# Minibinder replacements against a fibronectin type-III domain-containing protein

The target is a fibronectin type-III domain-containing protein from a marine sediment metagenome.

Target sequence: MVKLNGPMFSMDARGKLADSIVFSIWKGRNYARSLVTPSNPQSGPQTGMRSMMKFLAQQWTNLDSTEKADWLTRAQQTVISNFNAYVSFNMLRWRSYLNPSKLIPADETGTQPGVSVTTVTGGIRQCSLSIADHATDKPDWAYVIHRGTTGFTPAFSNVIAVVEWDSGGTTTYVDTPLSAGTYYYRIYGTLDTGLKGVVEAEVNGVAT

Starting binder: SESFIDQLIESGSEEELFELFMVIMNIIQIFAQKHGDEEVEAEAMRIYMEFFSTDDEEVQKELLYEAKDLLEEVLEKYLQ

Predicted complex (target, then binder):
Amino acid sequence: MVKLNGPMFSMDARGKLADSIVFSIWKGRNYARSLVTPSNPQSGPQTGMRSMMKFLAQQWTNLDSTEKADWLTRAQQTVISNFNAYVSFNMLRWRSYLNPSKLIPADETGTQPGVSVTTVTGGIRQCSLSIADHATDKPDWAYVIHRGTTGFTPAFSNVIAVVEWDSGGTTTYVDTPLSAGTYYYRIYGTLDTGLKGVVEAEVNGVAT
Amino acid sequence: SESFIDQLIESGSEEELFELFMVIMNIIQIFAQKHGDEEVEAEAMRIYMEFFSTDDEEVQKELLYEAKDLLEEVLEKYLQ
């Protein structure tokens, strides 16, 4: 009798098993998505969505054991991992322009973050943002950065980044690559409860 | 012969690549969490963070193949 457990199983059977499992879930996701999600826009929402996913992934290691246990409790109700419960819940919030939370459910408690003071420094194909916290009412988790034309209203469609708050008092972000021109920004900070800060007045910089 | 995952990586839209990535990563993390496999969890998190740190579709496809390989490893390790 030839031993066939290792390489032969690995090459053929595990690949077919992976395909079968993924296809089954994929079919269910696409059907449910087709019935619920209206369309897939190609523009600014994709940039904000990717930045939020990156932020959430980066912040997962900063959740404490109590927070992760609460997400595990949520995950057990829906047969998904605690990390996926955390991402899924927060991405559903974000698609409605609601800020992410370390809490389940998000309760939006705390002292509303005050207006930040942002300085924009133009450079070759870029604008560098230096976001100084409000003196007393600081965020504790993120800054949400919007870019638009002069006079624009901050909205989900014009978010370009969700960046980790710097506890040192100033958060930095480099907007690149940019063509030469003037770029306009609106920013607010967040608390890890999902509470939205006051939106800063429009600021601008010149990329060259 | 023809892998569904490979076909979707090669010809999927940007949104389909994102969704495929999320499906694969969820399966990996369910198995790693169930079995307390810290090495798989760490590797999965690395792939996750790198995928969302780039706008380069070709790098994203490379990471999707890494995720597929990790998924196959996990299934072999934990399914008889």

All structures here are computed, and every statement about binding rests on a prediction of the interface, not a measurement.

## E15R/E19Y/M22E

E15R/E19Y/M22E is predicted to destabilize the complex. In the starting design, binder E15 and E19 form salt bridges with target R33, while binder M22 rests on target M53. The replacements remove both acids and put a charge where a nonpolar contact was. Any of these could hurt, but the variant has no reliable pose to inspect. The starting design remains the baseline.

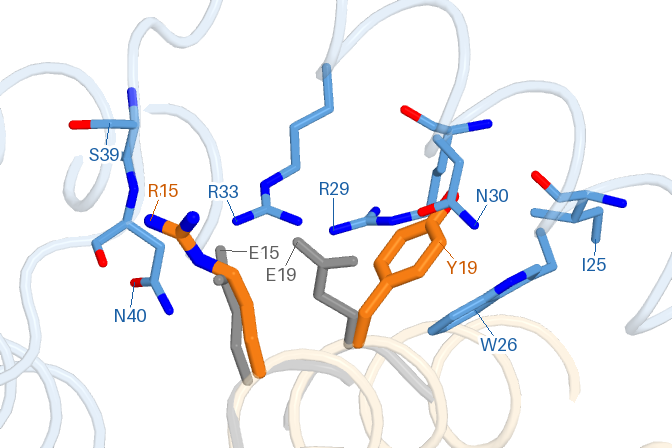
E19Y and E15R near target W26, R29 and R33, with the variant laid onto the earlier pose, old side chains gray, new ones orange and target residues blue. Dashes in these pictures mark polar contacts in a single prediction; the text counts only contacts that most of the models share.

## I5L/E14I/L75M

With I5L/E14I/L75M, the modelled interface deteriorates. In the baseline, binder I5 touches target A18, D19 and V22, binder E14 pairs with target R50, and binder L75 sits against target L17, A18 and I21. Isoleucine cannot keep that salt bridge, and the other replacements reshape nonpolar side chains. Again the pose is too uncertain to identify a cause, and none is kept.

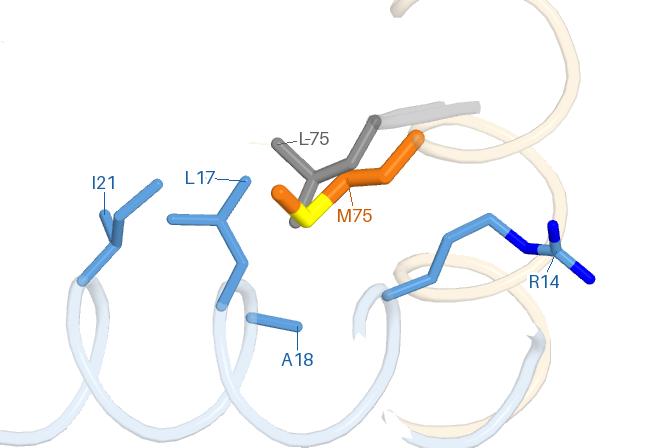
L75M beside target R14, L17, A18 and I21.

## M49I/E72I

The modelled interface improves with M49I/E72I. Binder M49 only grazes target A57 and Q58, whereas isoleucine settles against both. Binder I72 keeps the glutamate's contacts with target R14 and G15, and binder Q33 now also packs against target N82. Compact, branched side chains may fit these helical surfaces better, though neither replacement is tested alone. Both enter the baseline.

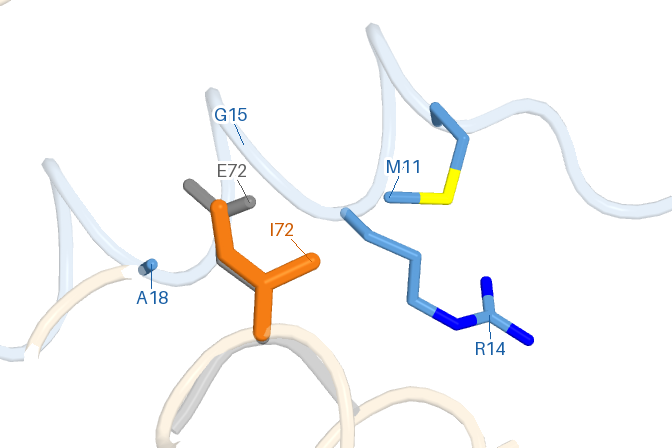
E72I near target M11, R14, G15 and A18.

## E2D/E76S

E2D/E76S leaves predicted stability about the same. Binder position 2 makes no lasting target contact with either acid. At binder position 76, serine keeps the contact with target R14 and adds a hydrogen bond to it, so a negative charge seems dispensable here. The baseline is unchanged.

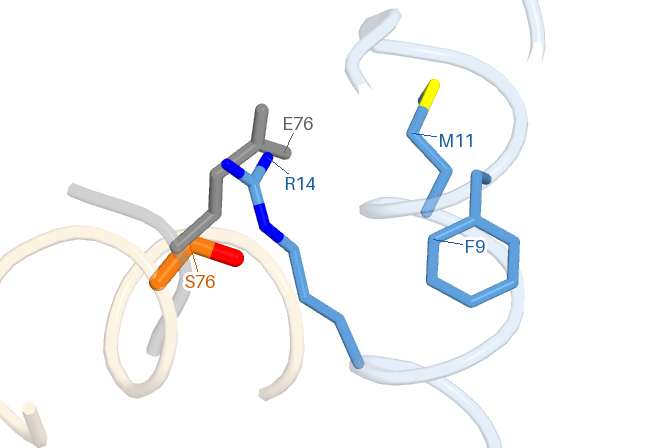
E76S near target F9, M11 and R14.

## Q29M/M45L/Y48F

Q29M/M45L/Y48F is predicted to stabilize the complex substantially. All three binder positions touch target F83, before and after. M29 offers that ring a nonpolar side chain in place of an amide. L45 adds target A57 to the existing W60 and F83 contacts, and F48, lacking tyrosine's hydroxyl, adds target M53 to A57 and F83. The likely benefit is a better-fitting hydrophobic cluster, and all three are carried forward.

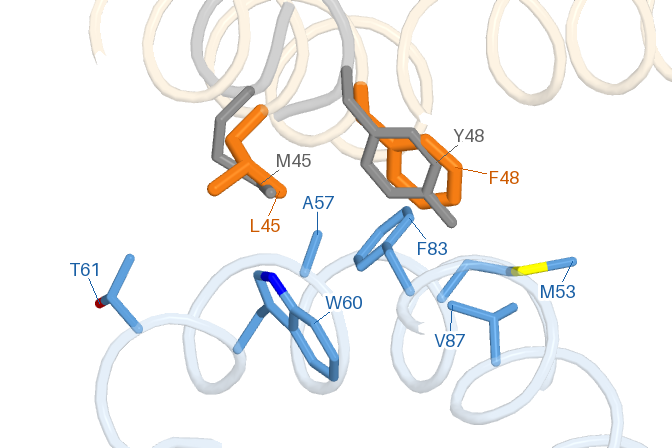
Y48F and M45L among target M53, A57, W60, F83 and V87.

## N26D

On its own, N26D is predicted to stabilize the complex. The binder's asparagine already hydrogen-bonds to target N84 and the backbone of target S81. Aspartate keeps those bonds and adds one to the S81 side chain, although packing against target I80 drops away. A carboxylate of nearly the same size probably suits this group of hydrogen-bond donors better. D26 joins the baseline.

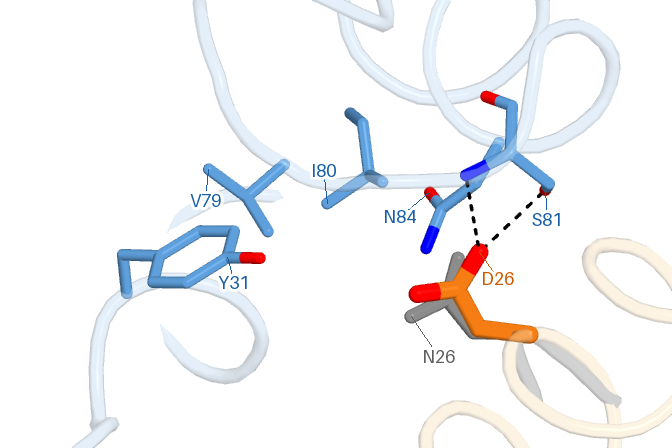
N26D beside target I80, S81 and N84.

## F18N/M25S/I30K

The modelled interface holds roughly steady with F18N/M25S/I30K. Binder N18 gives up the phenylalanine's contact with target M53, stays against target V36 and hydrogen-bonds to target R50. Binder S25 just brushes target F83, where methionine had no steady partner. Binder K30 retains the packing on target I80 and S81 and adds a hydrogen bond to the target V79 backbone.

Binder F51, T54 and D55 also gain polar contacts with target R50. These additions bring no clear net benefit, and the design is set aside.

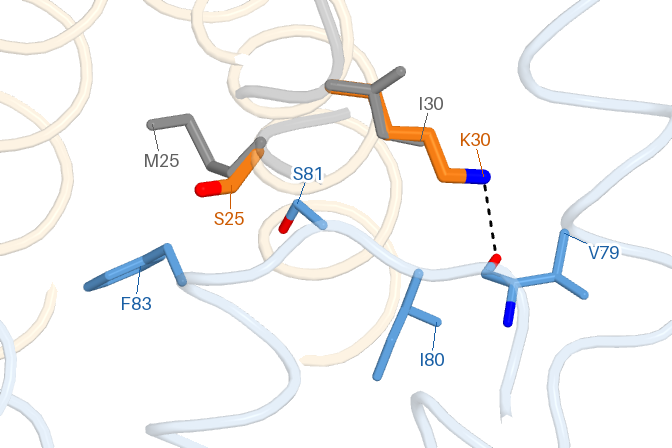
I30K and M25S near target V79, I80, S81 and F83.

## E15D/F52E/I72Y

Under E15D/F52E/I72Y, the modelled interface deteriorates sharply. Binder position 15 is marginal with either acid. Binder F52 lies across target R50, M53 and K54, and glutamate loses the R50 contact without forming a salt bridge to either basic residue. Binder Y72 moves from target R14 to G15 and A18.

Contacts also vanish between binder S3 and target D19, binder Q33 and target L72, and binder L75 and target L17. Losing the ring at 52 or adding bulk at 72 could be responsible. The baseline stands.

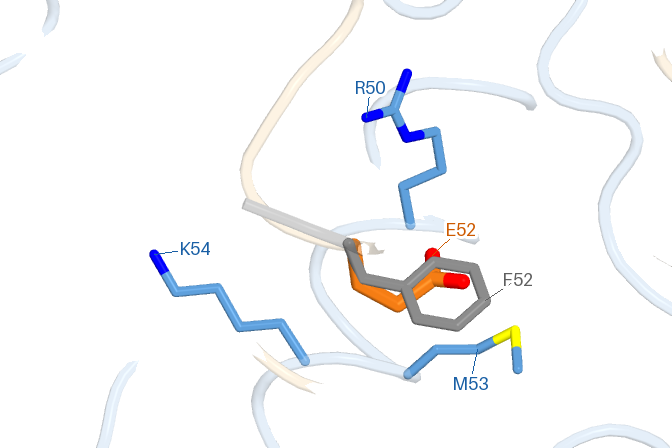
F52E beside target R50, M53 and K54.

## E19D/F52L

E19D/F52L is predicted to destabilize the complex severely. The contacts explain this poorly: binder D19 stays on target W26 and gains salt bridges to target R29 and R33, while binder L52 touches the same residues as the phenylalanine. Elsewhere, binder M22 loses target M53 and binder S53 loses packing against target K54. Leucine may cover this surface less well than a flat ring, but the shorter acid could also be the cause. Neither is adopted.

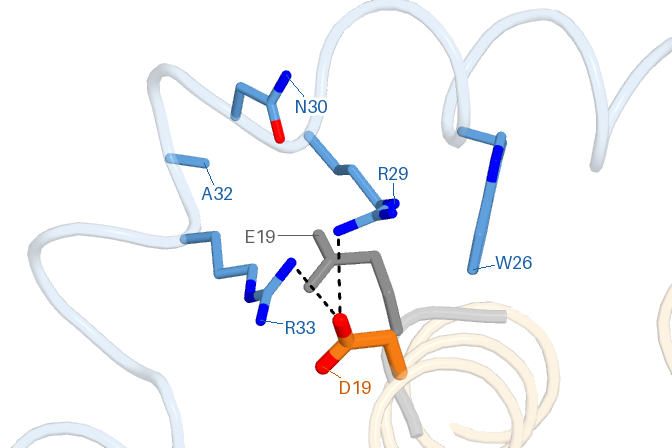
E19D near target W26, R29, A32 and R33.

## M29E/T54Q

A large predicted destabilization follows M29E/T54Q. Binder position 54 hardly reaches target R50 with either side chain, and the hydrogen bond from binder S53 to target K54 disappears. Binder E29 still touches target F83, but now brings a carboxylate to an aromatic ring. The cost of shielding that charge from water is a plausible explanation, though it is not isolated. The baseline keeps M29 and T54.

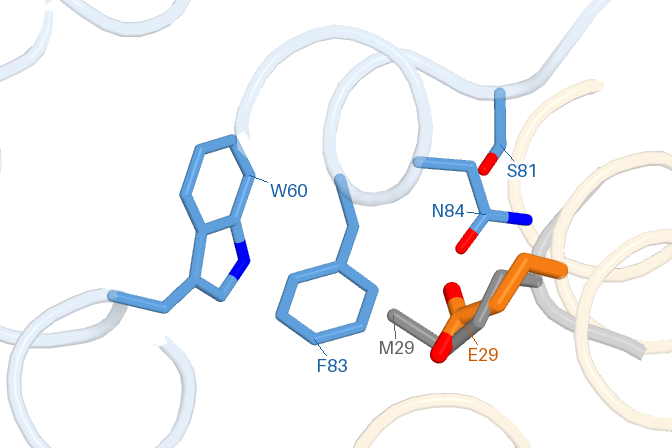
M29E near target W60, S81, F83 and N84.

## I5K/I24L/D26Q

The modelled interface deteriorates markedly with I5K/I24L/D26Q. Binder K5 forms a salt bridge with target D19 but gives up the isoleucine's packing on target A18, D19 and V22, along with its backbone hydrogen bond. Binder position 24 only skims target V22 either way. Binder Q26 still touches target N84 but loses the hydrogen bonds to it and to target S81.

Binder I72 and L75 also lose contact with target R14 and L17, respectively. The new salt bridge appears to be poor compensation, and the design is dropped.

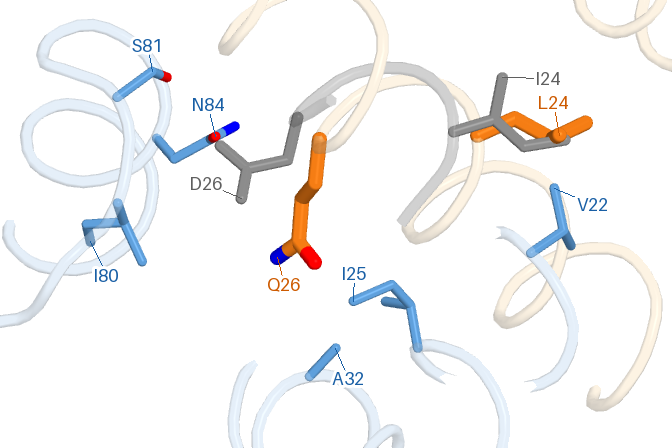
D26Q and I24L with target V22, I25, I80, S81 and N84.

## D55N

D55N makes little difference to predicted stability. This binder loop residue has only a glancing contact with target R50, and asparagine adds an equally faint one with target Q42. The backbone of binder T54 gains a hydrogen bond to target R50. The charge at 55 seems unimportant in this setting, and the baseline stays as it is.

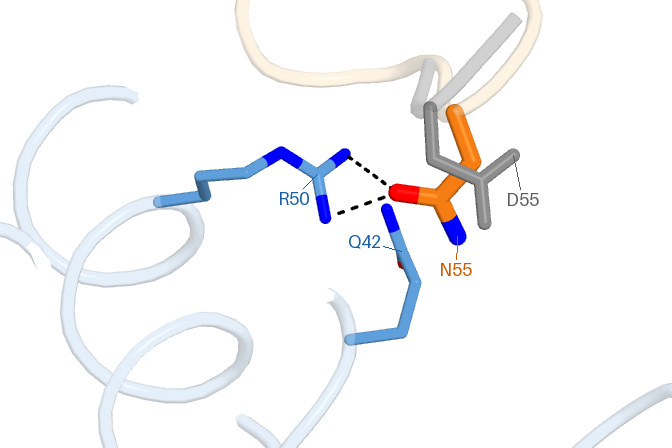
D55N near target Q42 and R50.

## Q33T

With Q33T, the modelled interface is essentially unchanged in quality. Binder Q33 packs against target L72 and N82 and hydrogen-bonds to the N82 backbone. The shorter threonine loses the packing but makes its own hydrogen bond to that asparagine, which may be enough. The baseline retains glutamine.

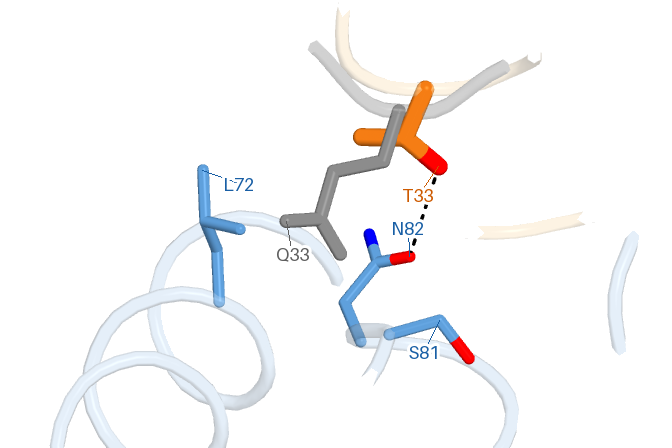
Q33T near target L72, S81 and N82.

## L45M

The reversion L45M is predicted to destabilize the complex strongly. Methionine still touches target W60 and F83 but loses target A57. Binder S53 also loses its hydrogen bond to target K54, while binder E41 gains a salt bridge with target K68.

This single replacement shows that leucine matters in the current baseline, where it stays. Both side chains are hydrophobic, so the difference probably lies in how the branched one fills the space.

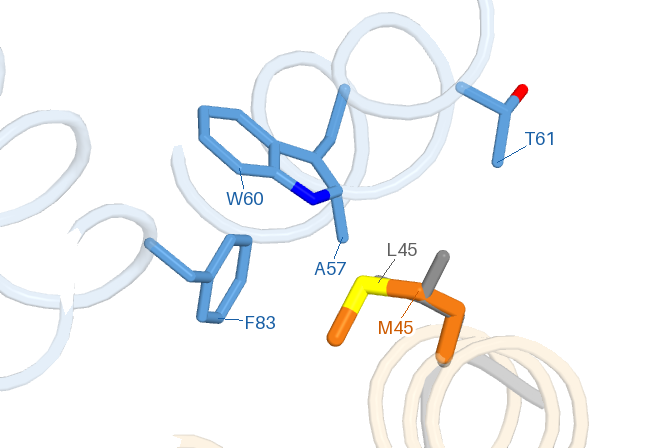
L45M among target A57, W60, T61 and F83.

## V23I/I30K/D55N

Together, V23I/I30K/D55N are predicted to stabilize the complex. Binder I23 keeps the valine's contacts with target V22 and I25 and extends to target W26. Binder K30 again bonds to the target V79 backbone while lying along I80 and S81. Binder N55 remains peripheral, and binder E15 gains a hydrogen bond to target N40.

I30K and D55N each appeared earlier in designs with no clear gain, which makes the extra carbon at 23 an appealing but unproven explanation. All three pass into the baseline.

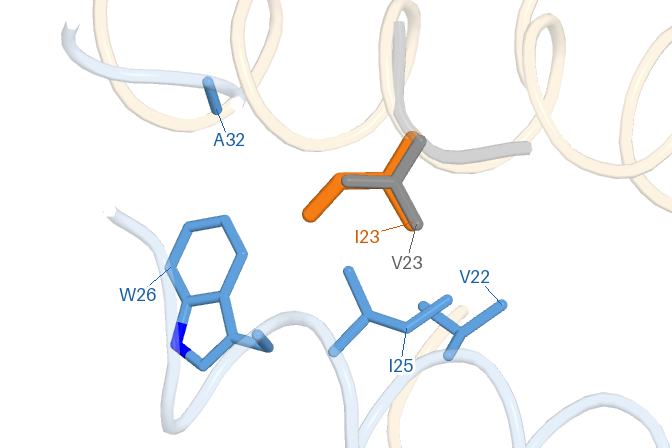
V23I beside target V22, I25 and W26.

## S13D/F18N/A32V

With S13D/F18N/A32V, the modelled interface improves. Binder positions 13 and 32 have no persistent target contact before or after, and binder N18 trades packing on target M53 for a faint touch on R50. The backbones of binder F51 and T54 gain hydrogen bonds to target R50, and that of binder L79 to target R14. Meanwhile, binder E15 and D26 lose their hydrogen bonds to target N40 and N84, respectively.

The replaced residues' own contacts do not explain the gain, which may be indirect. This design becomes the baseline.

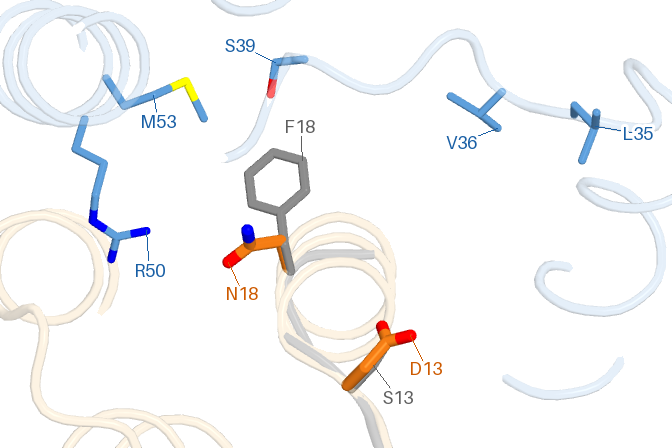
F18N and S13D with target V36, S39, R50 and M53.

## E15Y/I49L

E15Y/I49L brings a large predicted destabilization. Binder Y15 makes only slight contact with target R33 and P38, where glutamate had no steady partner. Binder L49 keeps target K54 and Q58 but loses A57. Binder L45 loses target A57 too, and binder S53 no longer hydrogen-bonds to target K54. Moving the side-chain branch at 49 may disturb the neighboring packing, although the tyrosine cannot be excluded. Neither replacement is kept.

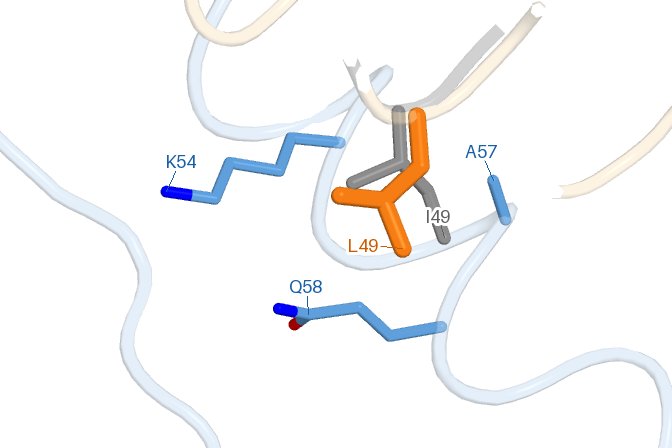
I49L beside target K54, A57 and Q58.

## L71V/L75Y

Predicted stability stays about level with L71V/L75Y. The smaller binder V71 scarcely reaches target A18, while binder Y75 covers target L17, A18 and I21 as leucine did. Binder I5, I27 and Q80 lose contacts with target A18, I21 and R14, respectively. This patch seems to tolerate some reshaping, or the effects may offset each other. The baseline is retained.

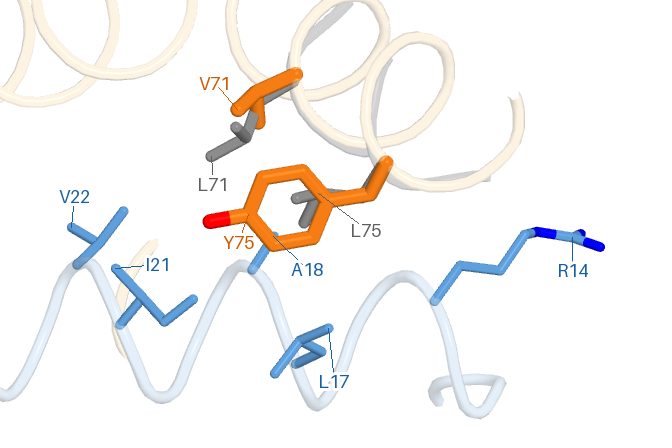
L75Y and L71V near target L17, A18 and I21.

## What the target wants from a binder

The best design overall carries S13D/F18N/V23I/N26D/Q29M/I30K/A32V/M45L/Y48F/M49I/D55N/E72I. Its modelled interface is confidently placed and greatly improved over the start.

Final binder: SESFIDQLIESGDEEELNELFMIIMDIIMKFVQKHGDEEVEAEALRIFIEFFSTNDEEVQKELLYEAKDLLIEVLEKYLQ

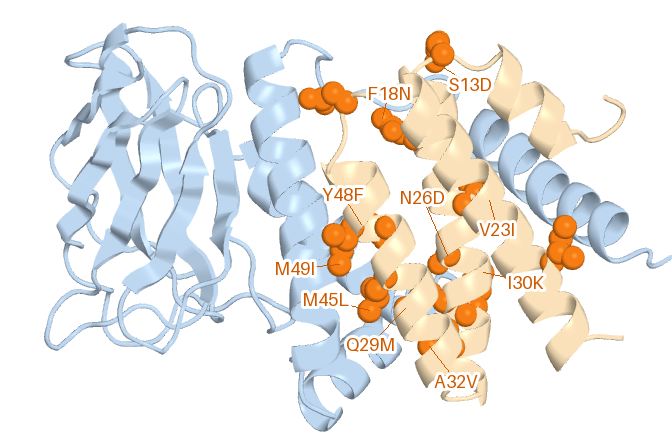
The final complex, with the target pale blue, the binder pale orange and side chains that differ from the start as orange spheres.

The predictions favor closely fitted nonpolar side chains against target M53, A57, W60 and F83. The clearest case is leucine over methionine at binder position 45. Binder M29, F48, I49 and F52 complete this surface, though their support comes from combined replacements. Designs with an acid at 29 or 52, or leucine at 49 or 52, are all predicted to be much less stable.

The target's other nonpolar patch, from L17 to W26, is covered by binder F4, I5, L8, I23, I27 and L75, with binder I72 alongside on target R14 and G15. The predictions favor keeping these hydrophobic. Tyrosine is tolerated at 75 together with V71, whereas lysine at 5 and tyrosine at 72 each occur in a design that deteriorates sharply.

Around target V79 to N84, the predictions favor well-placed polar groups, above all a short carboxylate at binder position 26. Lysine at 30 can reach the target backbone, and either glutamine or threonine serves at 33. Binder positions 2, 55 and 76 appear more forgiving.

Avoid trading away packing for extra salt bridges, since several designs gain one and are still predicted to be far less stable. Side-chain shape deserves the most care where the binder meets target A57.